The surface we are concerned with lies on an SCP domain-containing protein from Bacteroidota. It is mostly helical, with contributions from loops and a strand, and it mixes aromatic rings and neutral polar side chains with lysines and arginines.

Here is the target: MAYLLTININCICQSKQEVYDQINKARINQDVDPLPIDRKLEKSAQSWAFFMPYRGVHNTNFRRRFKRGGAECIAWGDSPVDGWMKSKQHKAIIMGQSVKAMGAGYWRGKWVLRTFTK

And here is the nanobody we started from: QVQLQESGGGLVQAGDSLRLSCTTSGSRFSEISMGWFRQAPGEEREFGASIHDDDDTHYADSVKGRFTISRDNAKNTVYLQMNSLKAEDTAVYYCAADFFLGDSGLPTQPYWGQGTQVTVSS

Predicted complex (target, then binder):
Amino acid sequence: MAYLLTININCICQSKQEVYDQINKARINQDVDPLPIDRKLEKSAQSWAFFMPYRGVHNTNFRRRFKRGGAECIAWGDSPVDGWMKSKQHKAIIMGQSVKAMGAGYWRGKWVLRTFTK
Amino acid sequence: QVQLQESGGGLVQAGDSLRLSCTTSGSRFSEISMGWFRQAPGEEREFGASIHDDDDTHYADSVKGRFTISRDNAKNTVYLQMNSLKAEDTAVYYCAADFFLGDSGLPTQPYWGQGTQVTVSS
């Protein structure tokens, strides 16, 4: 059984849809086209969110499988987009005009965002 | 309902090898991610190894180089080859599968097997 903390930490955890909405709001506010959700990319991000060790490990091998280019952002906690937007490298991934689609996954405090550029 | 059935556990000596198997009744096996977690007495369940739909593998540092995860899509089975076993590898080993449903951003729940005991004696 996965370790399930029963402690009510009273954190405000974003849903996956709220993450997508926040990213697209940030893009629209900068006159960049909003990203569609790619369901296969979402599936791949969700799977990595489950299996990724808590210390955090990137797994960008999805790019080989899909052959569409892309990037991966990872975060922990309840406000992943706020964190990513404070990092120059993650912000560049999220706000890039060449980015064509996104997909996110979440598991017990771990966030994975994956993008395609093609 | 997806079911995961582990097998291959047992009592072995330090230095020995053991191969665990996990068979699933789920469809689209080649499209799922699977892995092995383990739980020693009095400890939290911890990640061991995983294999993904692109056959990419990942390992916990404590088992890297000694354990190998693989799968046989024709048999809907994932394997964990455990070599050079140590007493510290004693644990219940759980198979896990992520059949991501792709719905509207809702979190998915992984599926777990019932576990198989591996005991490594000196």
């Amino acid at each position: 059984m996965a370790y399930l903390l029963t402690i009510n930490i009273n954190c405000i955890c974003q849903s996956k849809q709220e993450v997508y909405d926040q990213i697209n709001k940030a893009r629209i506010n900068q006159d960049v086209d909003p990203l569609p959700i790619d369901r296969k990319l979402e599936k791949s991000a969700q799977s990595w969110a489950f299996f990724m060790p808590y210390r955090g490990v990137h797994n960008t091998n999805f790019r080989r499988r899909f052959k569409r280019g892309g990037a991966e952002c990872i975060a922990w906690g309840d406000s992943p987009v706020d964190g990513w937007m404070k990092s120059k490298q993650h912000k560049a991934i999220i706000m890039g005009q060449s980015v064509k689609a996104m997909g996110a996954g979440y598991w017990r405090g771990k966030w994975v965002l994956r993008t395609f550029t093609k | 309902q997806v079911q995961l059935q582990e097998s291959g556990g047992g009592l072995v000596q330090a230095g020995d090898s053991l191969r665990l198997s996990c068979t699933t009744s789920g469809s689209r096996f080649s499209e799922i991610s699977m892995g092995w977690f383990r739980q020693a007495p009095g400890e939290e369940r911890e990640f061991g190894a995983s294999i993904h739909d692109d056959d990419d593998t990942h390992y916990a540092d404590s088992v890297k180089g000694r354990f190998t995860i693989s799968r046989d899509n024709a048999k809907n089975t994932v394997y964990l080859q455990m070599n050079s076993l140590k007493a510290e590898d004693t644990a219940v080993y759980y198979c896990a599968a992520d059949f991501f449903l792709g719905d509207s951003g809702l979190p998915t729940q992984p599926y777990w097997g019932q576990g198989t005991q591996v005991t490594v004696s000196s």

Residues are numbered sequentially along each chain, rather than by an antibody scheme. Every structure and every effect on binding came from a prediction model, and none was measured. Each variant was made from the best design so far, which we'll call the reference, and compared with it. The first reference was the starting nanobody, which the model could not place on the target with confidence.

## Variant 1

We begin with D56N/F100M/D103Y, which ranked worse. It removed an acidic side chain from each of CDR2 and CDR3 and exchanged a CDR3 ring for a flexible methionine. Neither design had a reliable placement, so contacts cannot tell us why.

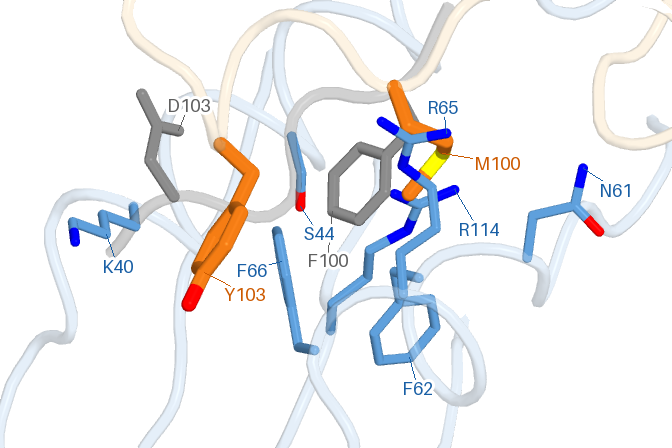
F100M/D103Y, with the old binder laid onto the new pose, old side chains in gray, new ones in orange, and target residues including Lys40, Arg65 and Phe66 in blue. Each close-up shows one of several predicted models, with close polar atoms joined by dashes; a bond that most other predictions lack is treated as absent in the text.

## Variant 2

S33D/T108I also ranked worse. CDR1 gained a negative charge and CDR3 a hydrophobic side chain, but the binder's position stayed uncertain.

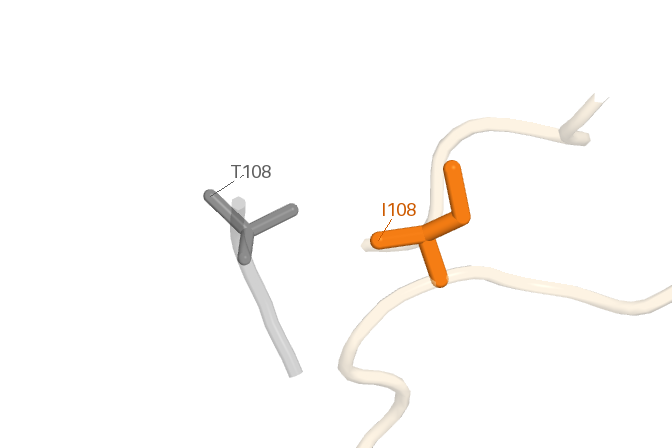
T108I, with the old binder laid onto the new pose and no target residue near enough to draw.

## Variant 3

S104P left the ranking about where it was. Proline restricts the backbone, here in CDR3, yet no dependable pose emerged and we kept the starting design.

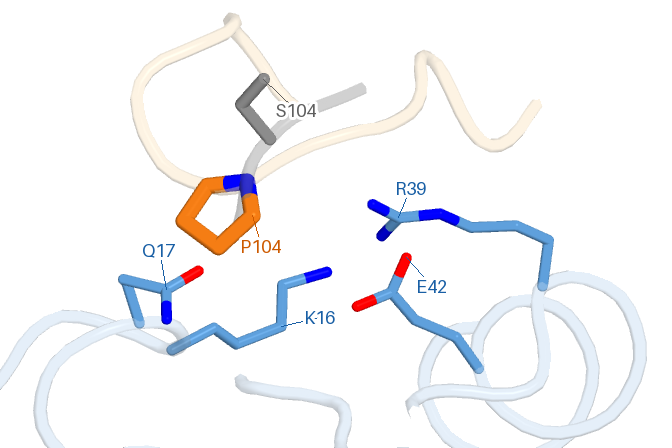
S104P with target Lys16, Gln17, Arg39 and Glu42.

## Variant 4

With A96F/L106I, the design ranked worse. One edit put a bulky ring at the base of CDR3, and the other moved a side-chain branch further along that loop. Again there was no trustworthy interface to interpret.

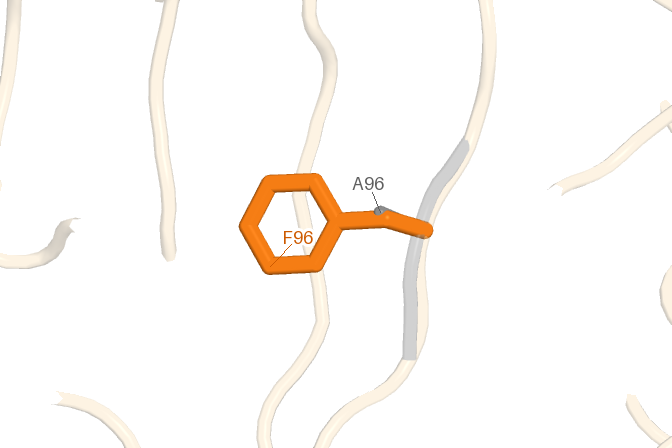
A96F, with the old binder superposed on the new pose and no target residue within drawing range.

## Variant 5

Next came D53F, which ranked about the same. Trading a CDR2 carboxylate for an aromatic ring is a big chemical change, but the binder's placement remained unresolved, and the edit was set aside.

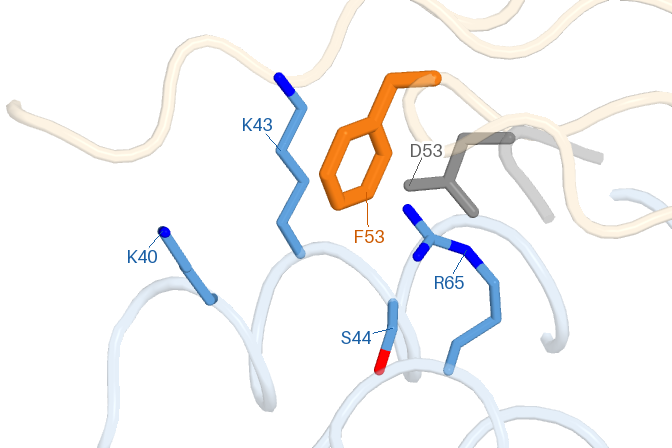
D53F with target Lys40, Lys43, Ser44 and Arg65.

## Variant 6

A96G/D98S ranked worse than the reference. Both edits shrank side chains early in CDR3, and the second removed a charge. With the pose still in doubt, the cause is unknown.

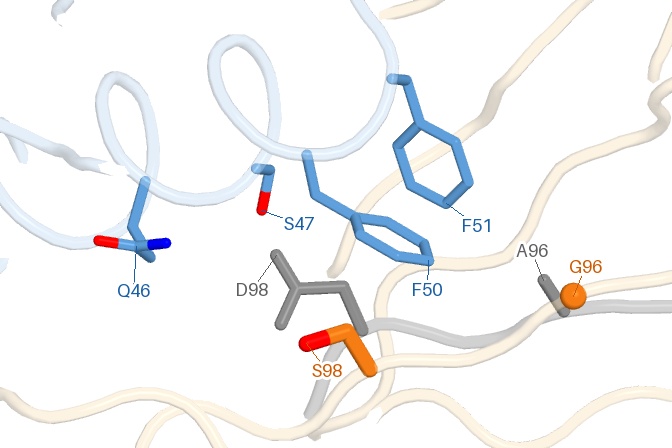
A96G/D98S with target Gln46, Ser47, Phe50 and Phe51.

## Variant 7

D98L/G105A/P107G, all in CDR3, ranked better and became the reference. Now we had an interface to read. The binder's Leu98 lay against Gln46, Ser47 and Phe50 on a target helix, its Ala105 met target Lys16, and its Gly107 made no consistent contact.

Leucine plausibly suits that aromatic neighbourhood better than aspartate, which is costly to take out of water. Serine at this position had brought no gain alongside A96G, hinting that hydrophobic bulk mattered too. Still, the other two edits could have reshaped the loop, so the credit belongs to the trio.

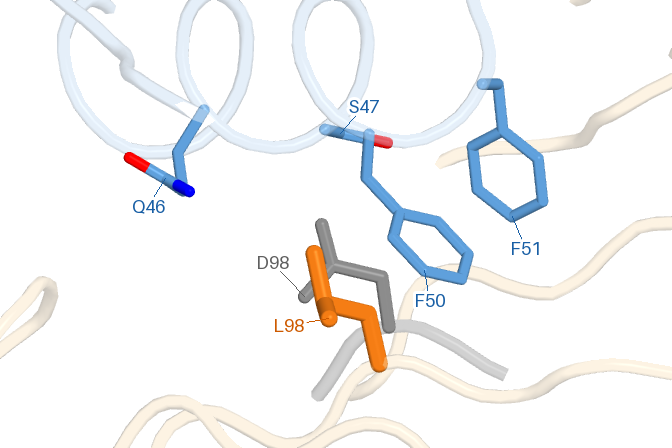
D98L with target Gln46, Ser47, Phe50 and Phe51.

## Variant 8

A single CDR1 edit, G35D, ranked far worse. The binder's Gly35 had just grazed target Phe51, and with aspartate there the model no longer settled on a pose. Most likely a charged group was being forced into a tight space beside a nonpolar ring.

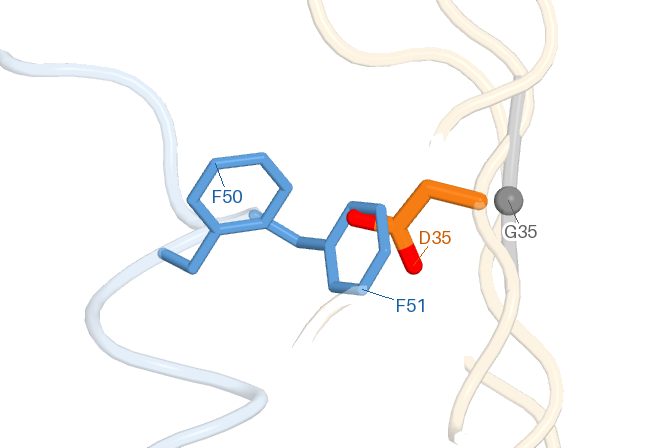
G35D, laid onto the earlier design's pose, with target Phe50 and Phe51.

## Variant 9

S33R/D103T/P110L ranked far worse as well. In the reference, binder Ser33 hydrogen-bonded to target Ser47, binder Pro110 rested on target Phe50 and Trp107, and binder Asp103 brushed target Arg39. The variant could not be placed reliably. A long arginine may not fit where serine made a close hydrogen bond, though the two CDR3 edits could share the blame.

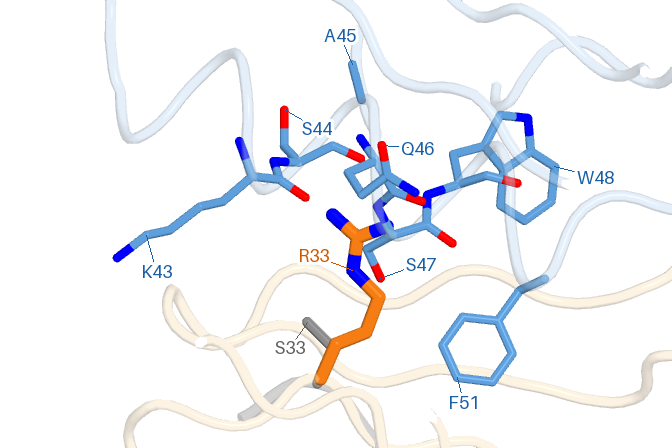
S33R, laid onto the earlier design's pose, with target residues including Ser44, Ser47, Trp48 and Phe51.

## Variant 10

For G35A/A96G/D103H, the ranking was again far worse. The edits added a methyl group beside target Phe51, removed one that had sat against target Phe50, and took away an acid at the edge of target Arg39. Confidence in the pose disappeared. Together with G35D, this suggests little spare room at binder position 35, although alanine was never tested there alone.

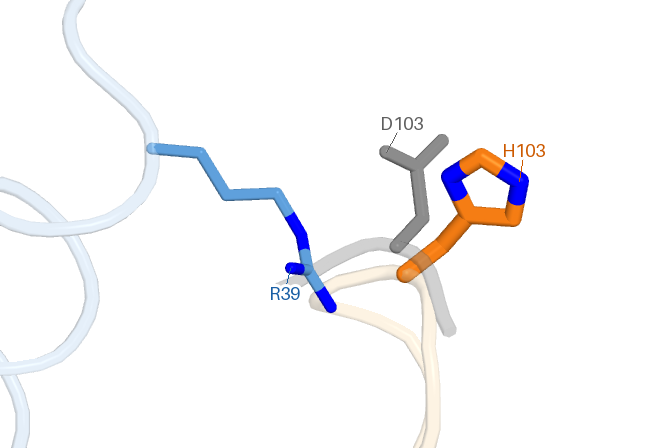
D103H with target Arg39.

## Variant 11

F100Y ranked level with the reference and was not kept. The binder's Phe100 had contacted target Lys43 and Gln46. Tyrosine retained only Lys43, while binder Thr108 picked up Gln46. Apparently the ring could carry a hydroxyl without gaining anything from it.

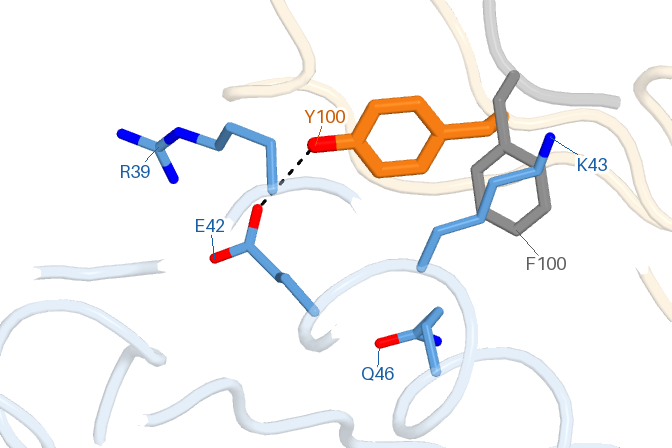
F100Y with target Arg39, Glu42, Lys43 and Gln46.

## Variant 12

S50L, in CDR2, ranked better and gave us a new reference. Serine had reached only target Phe51, whereas leucine reached Trp48 too, probably covering more of that aromatic surface.

Its neighbours adjusted as well. The binder's His52 left target Ser47 for Arg65, and binder Asp56 came against that same arginine while forming a salt bridge with target Arg64. Some of the gain may have come from this rearrangement.

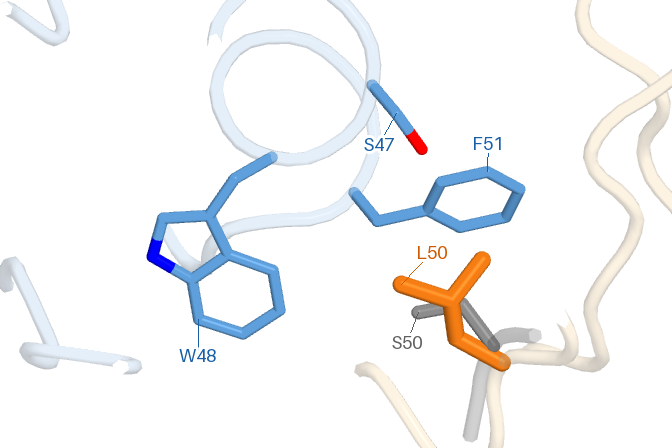
S50L with target Ser47, Trp48 and Phe51.

## Variant 13

L50S/D53F ranked far better and took over as the reference. Where binder Asp53 had only skimmed target Arg65, the new phenylalanine lay across target Lys40, Lys43 and Ser44. Remember that lysine has a long hydrocarbon stem, which makes a good surface for a ring.

The binder's restored Ser50 touched only target Phe51. Its His52 moved from target Arg65 to Ser47 and Trp48, and its Glu31 gained a salt bridge with target Lys43. Salt bridges from binder Asp54 and Asp56 to target Arg65 and Arg64, respectively, were lost.

Because position 50 had reverted, this design differed from variant 7 by D53F alone, so that edit accounts for the gain over variant 7. Yet it had made no real difference in variant 5. Presumably the ring could help only once the CDR3 edits had established a pose.

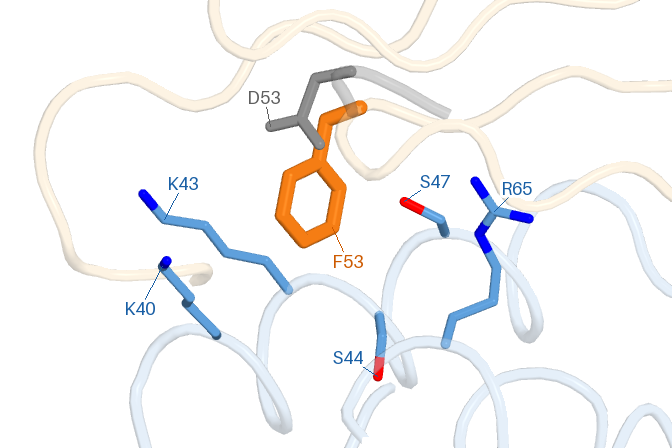
D53F with target Lys40, Lys43, Ser44, Ser47 and Arg65.

## Variant 14

Back in CDR3, L98K/F100L ranked far worse. The binder's Leu98 had covered target Gln46 and Phe50, and its Phe100 had covered target Lys43 and Gln46. Without them, no convincing placement remained. Burying a charge at 98 is a reasonable suspect, particularly as the start had a charge there too, but losing the ring at 100 may also have hurt.

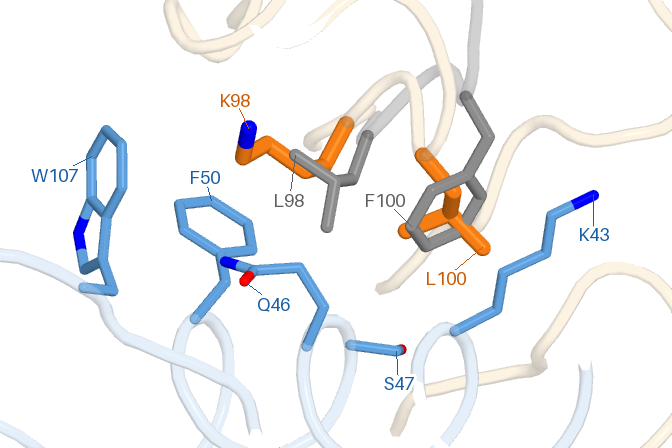
L98K/F100L with target Lys43, Gln46, Ser47, Phe50 and Trp107.

## Variant 15

H52Y/H58Y enlarged two CDR2 rings, and the result ranked far worse. Binder Tyr52 kept histidine's contacts with target Ser47, Trp48 and Phe51 and added a hydrogen bond to target Asn59. Binder Tyr58 kept target Trp48 and Asn59 and added Val57. Elsewhere, binder Asp54 gained target Arg65, while the binder's framework Phe47 lost target Trp48.

The larger rings may have displaced that framework contact, but the contacts don't really explain so large a drop. Touching more of the target did not ensure a better ranking.

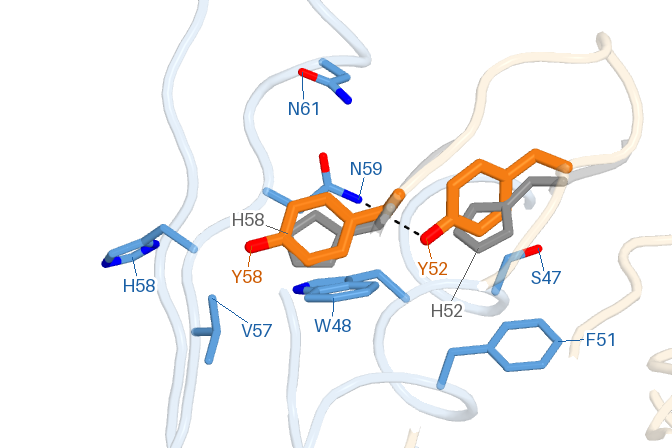
H52Y/H58Y with target residues including Trp48, Phe51, Val57 and Asn59.

## Variant 16

H58N/S104P/P110E ranked better, and all three edits went into the reference. The binder's Asn58 stayed against target Trp48 and now hydrogen-bonded to target Asn59. Its Glu110 preserved proline's contacts with target Phe50 and Trp107 while adding a salt bridge to target Arg108. Binder position 104 had no lasting contact before or after.

The substitutions at 58 and 110 thus each kept aromatic packing and added a polar interaction. That is an attractive explanation, although we cannot separate them from each other or from an effect of the new proline on the loop.

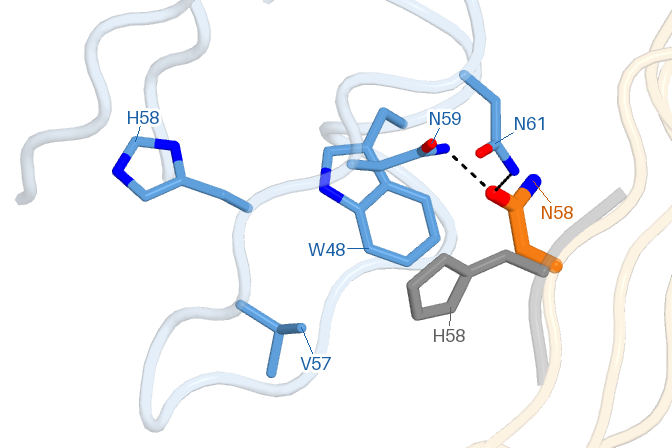
H58N with target residues including Trp48, Asn59 and Asn61.

## Variant 17

With H52D/D55G/T108A, the binder ranked worse. Its His52 had nestled against target Ser47, Trp48 and Phe51, whereas aspartate only brushed target Ser44 and Ser47. The other two positions had made marginal contacts, 55 with target Arg65 and 108 with target Gln46 and Trp107, and lost only Gln46. Removing the histidine ring therefore seems the likeliest cost, which a new contact between binder Asp56 and target Asn61 did not offset.

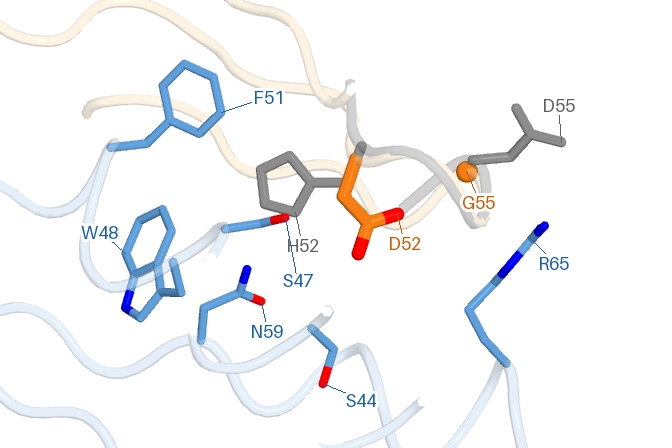
H52D/D55G with target residues including Ser47, Trp48, Phe51 and Arg65.

## Variant 18

S33G/D56N ranked worse too. Glycine lost the hydrogen bond from binder Ser33 to target Ser47. Binder Asn56 kept the bond to target Asn59 but lost the one to Asn61, merely resting against that residue and target Arg65. The binder's Ile32 gained contacts with target Lys43 and Ser47, including a backbone hydrogen bond to the latter, but these apparently could not replace what the pair had given up.

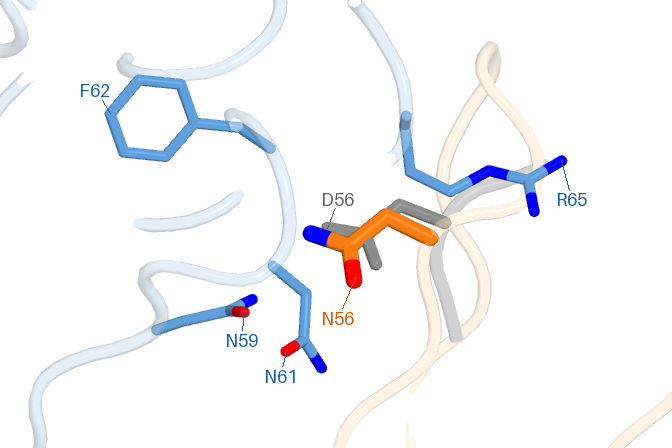
D56N with target Asn59, Asn61, Phe62 and Arg65.

## Variant 19

H52D/F53E/E110P ranked far worse. Binder Asp52 again lost target Trp48 and Phe51. Binder Glu53 held on to target Lys43 but not Lys40 or Ser44, and binder Pro110 kept its aromatic partners while giving up the salt bridge to target Arg108. Binder Asp56 also lost its hydrogen bond to target Asn59.

New packing by binder Asp54, Pro104 and Thr108 did not rescue the design. Any of the edits could have contributed, but notice that an acid beside the target's lysines formed no salt bridge.

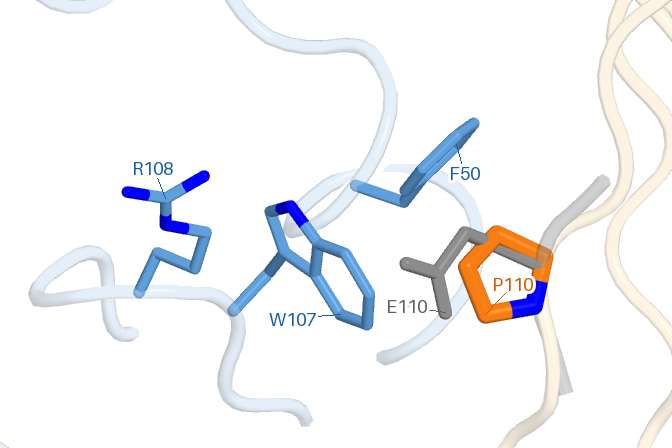
E110P with target Phe50, Trp107 and Arg108.

## What the predictions favor

The best design was variant 16, carrying D53F/H58N/D98L/S104P/G105A/P107G/P110E. It ranked far better than the start, and its interface was predicted with confidence.

Here is its sequence: QVQLQESGGGLVQAGDSLRLSCTTSGSRFSEISMGWFRQAPGEEREFGASIHFDDDTNYADSVKGRFTISRDNAKNTVYLQMNSLKAEDTAVYYCAALFFLGDPALGTQEYWGQGTQVTVSS

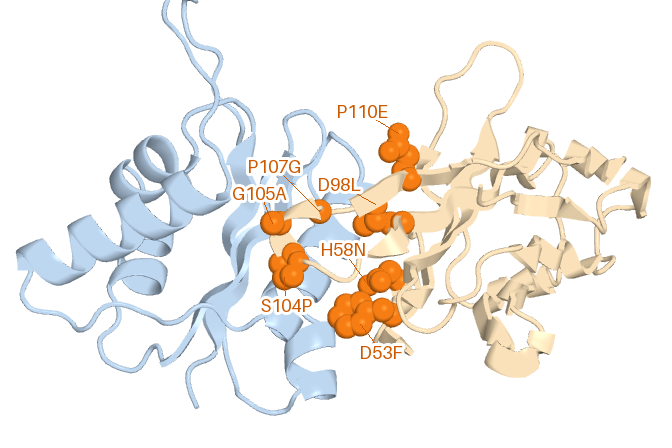
The whole final complex, with the target in pale blue, the binder in pale orange, and side chains that differ from the start as orange spheres.

So what does this target want? The predictions favor close, largely nonpolar cover for its Trp48, Phe50 and Phe51. On the binder, that came from Leu98 and Ala96 in CDR3 and His52 in CDR2, backed by framework Phe37, Phe47 and Trp112. Position 50 accepted serine or leucine, with leucine preferred before D53F and untested alongside it. Near the target's Lys40 and Lys43, the predictions favor rings, with phenylalanine at binder position 53 and phenylalanine or tyrosine at 100.

Around that core, they favor well-placed polar groups: binder Ser33 for target Ser47, binder Asp56 for target Asn59 and Asn61, binder Asn58 for target Asn59, and binder Glu110 for target Arg108.

As for what to avoid in the binder, the clearest case was aspartate in place of Gly35. Combined edits also argue, less directly, against a charge at 98, acids at 52 and 53, arginine or glycine at 33, and paired tyrosines at 52 and 58. Overall, the predictions favor a snug, uncharged fit over the aromatic patch, with charges placed where they can reach a partner.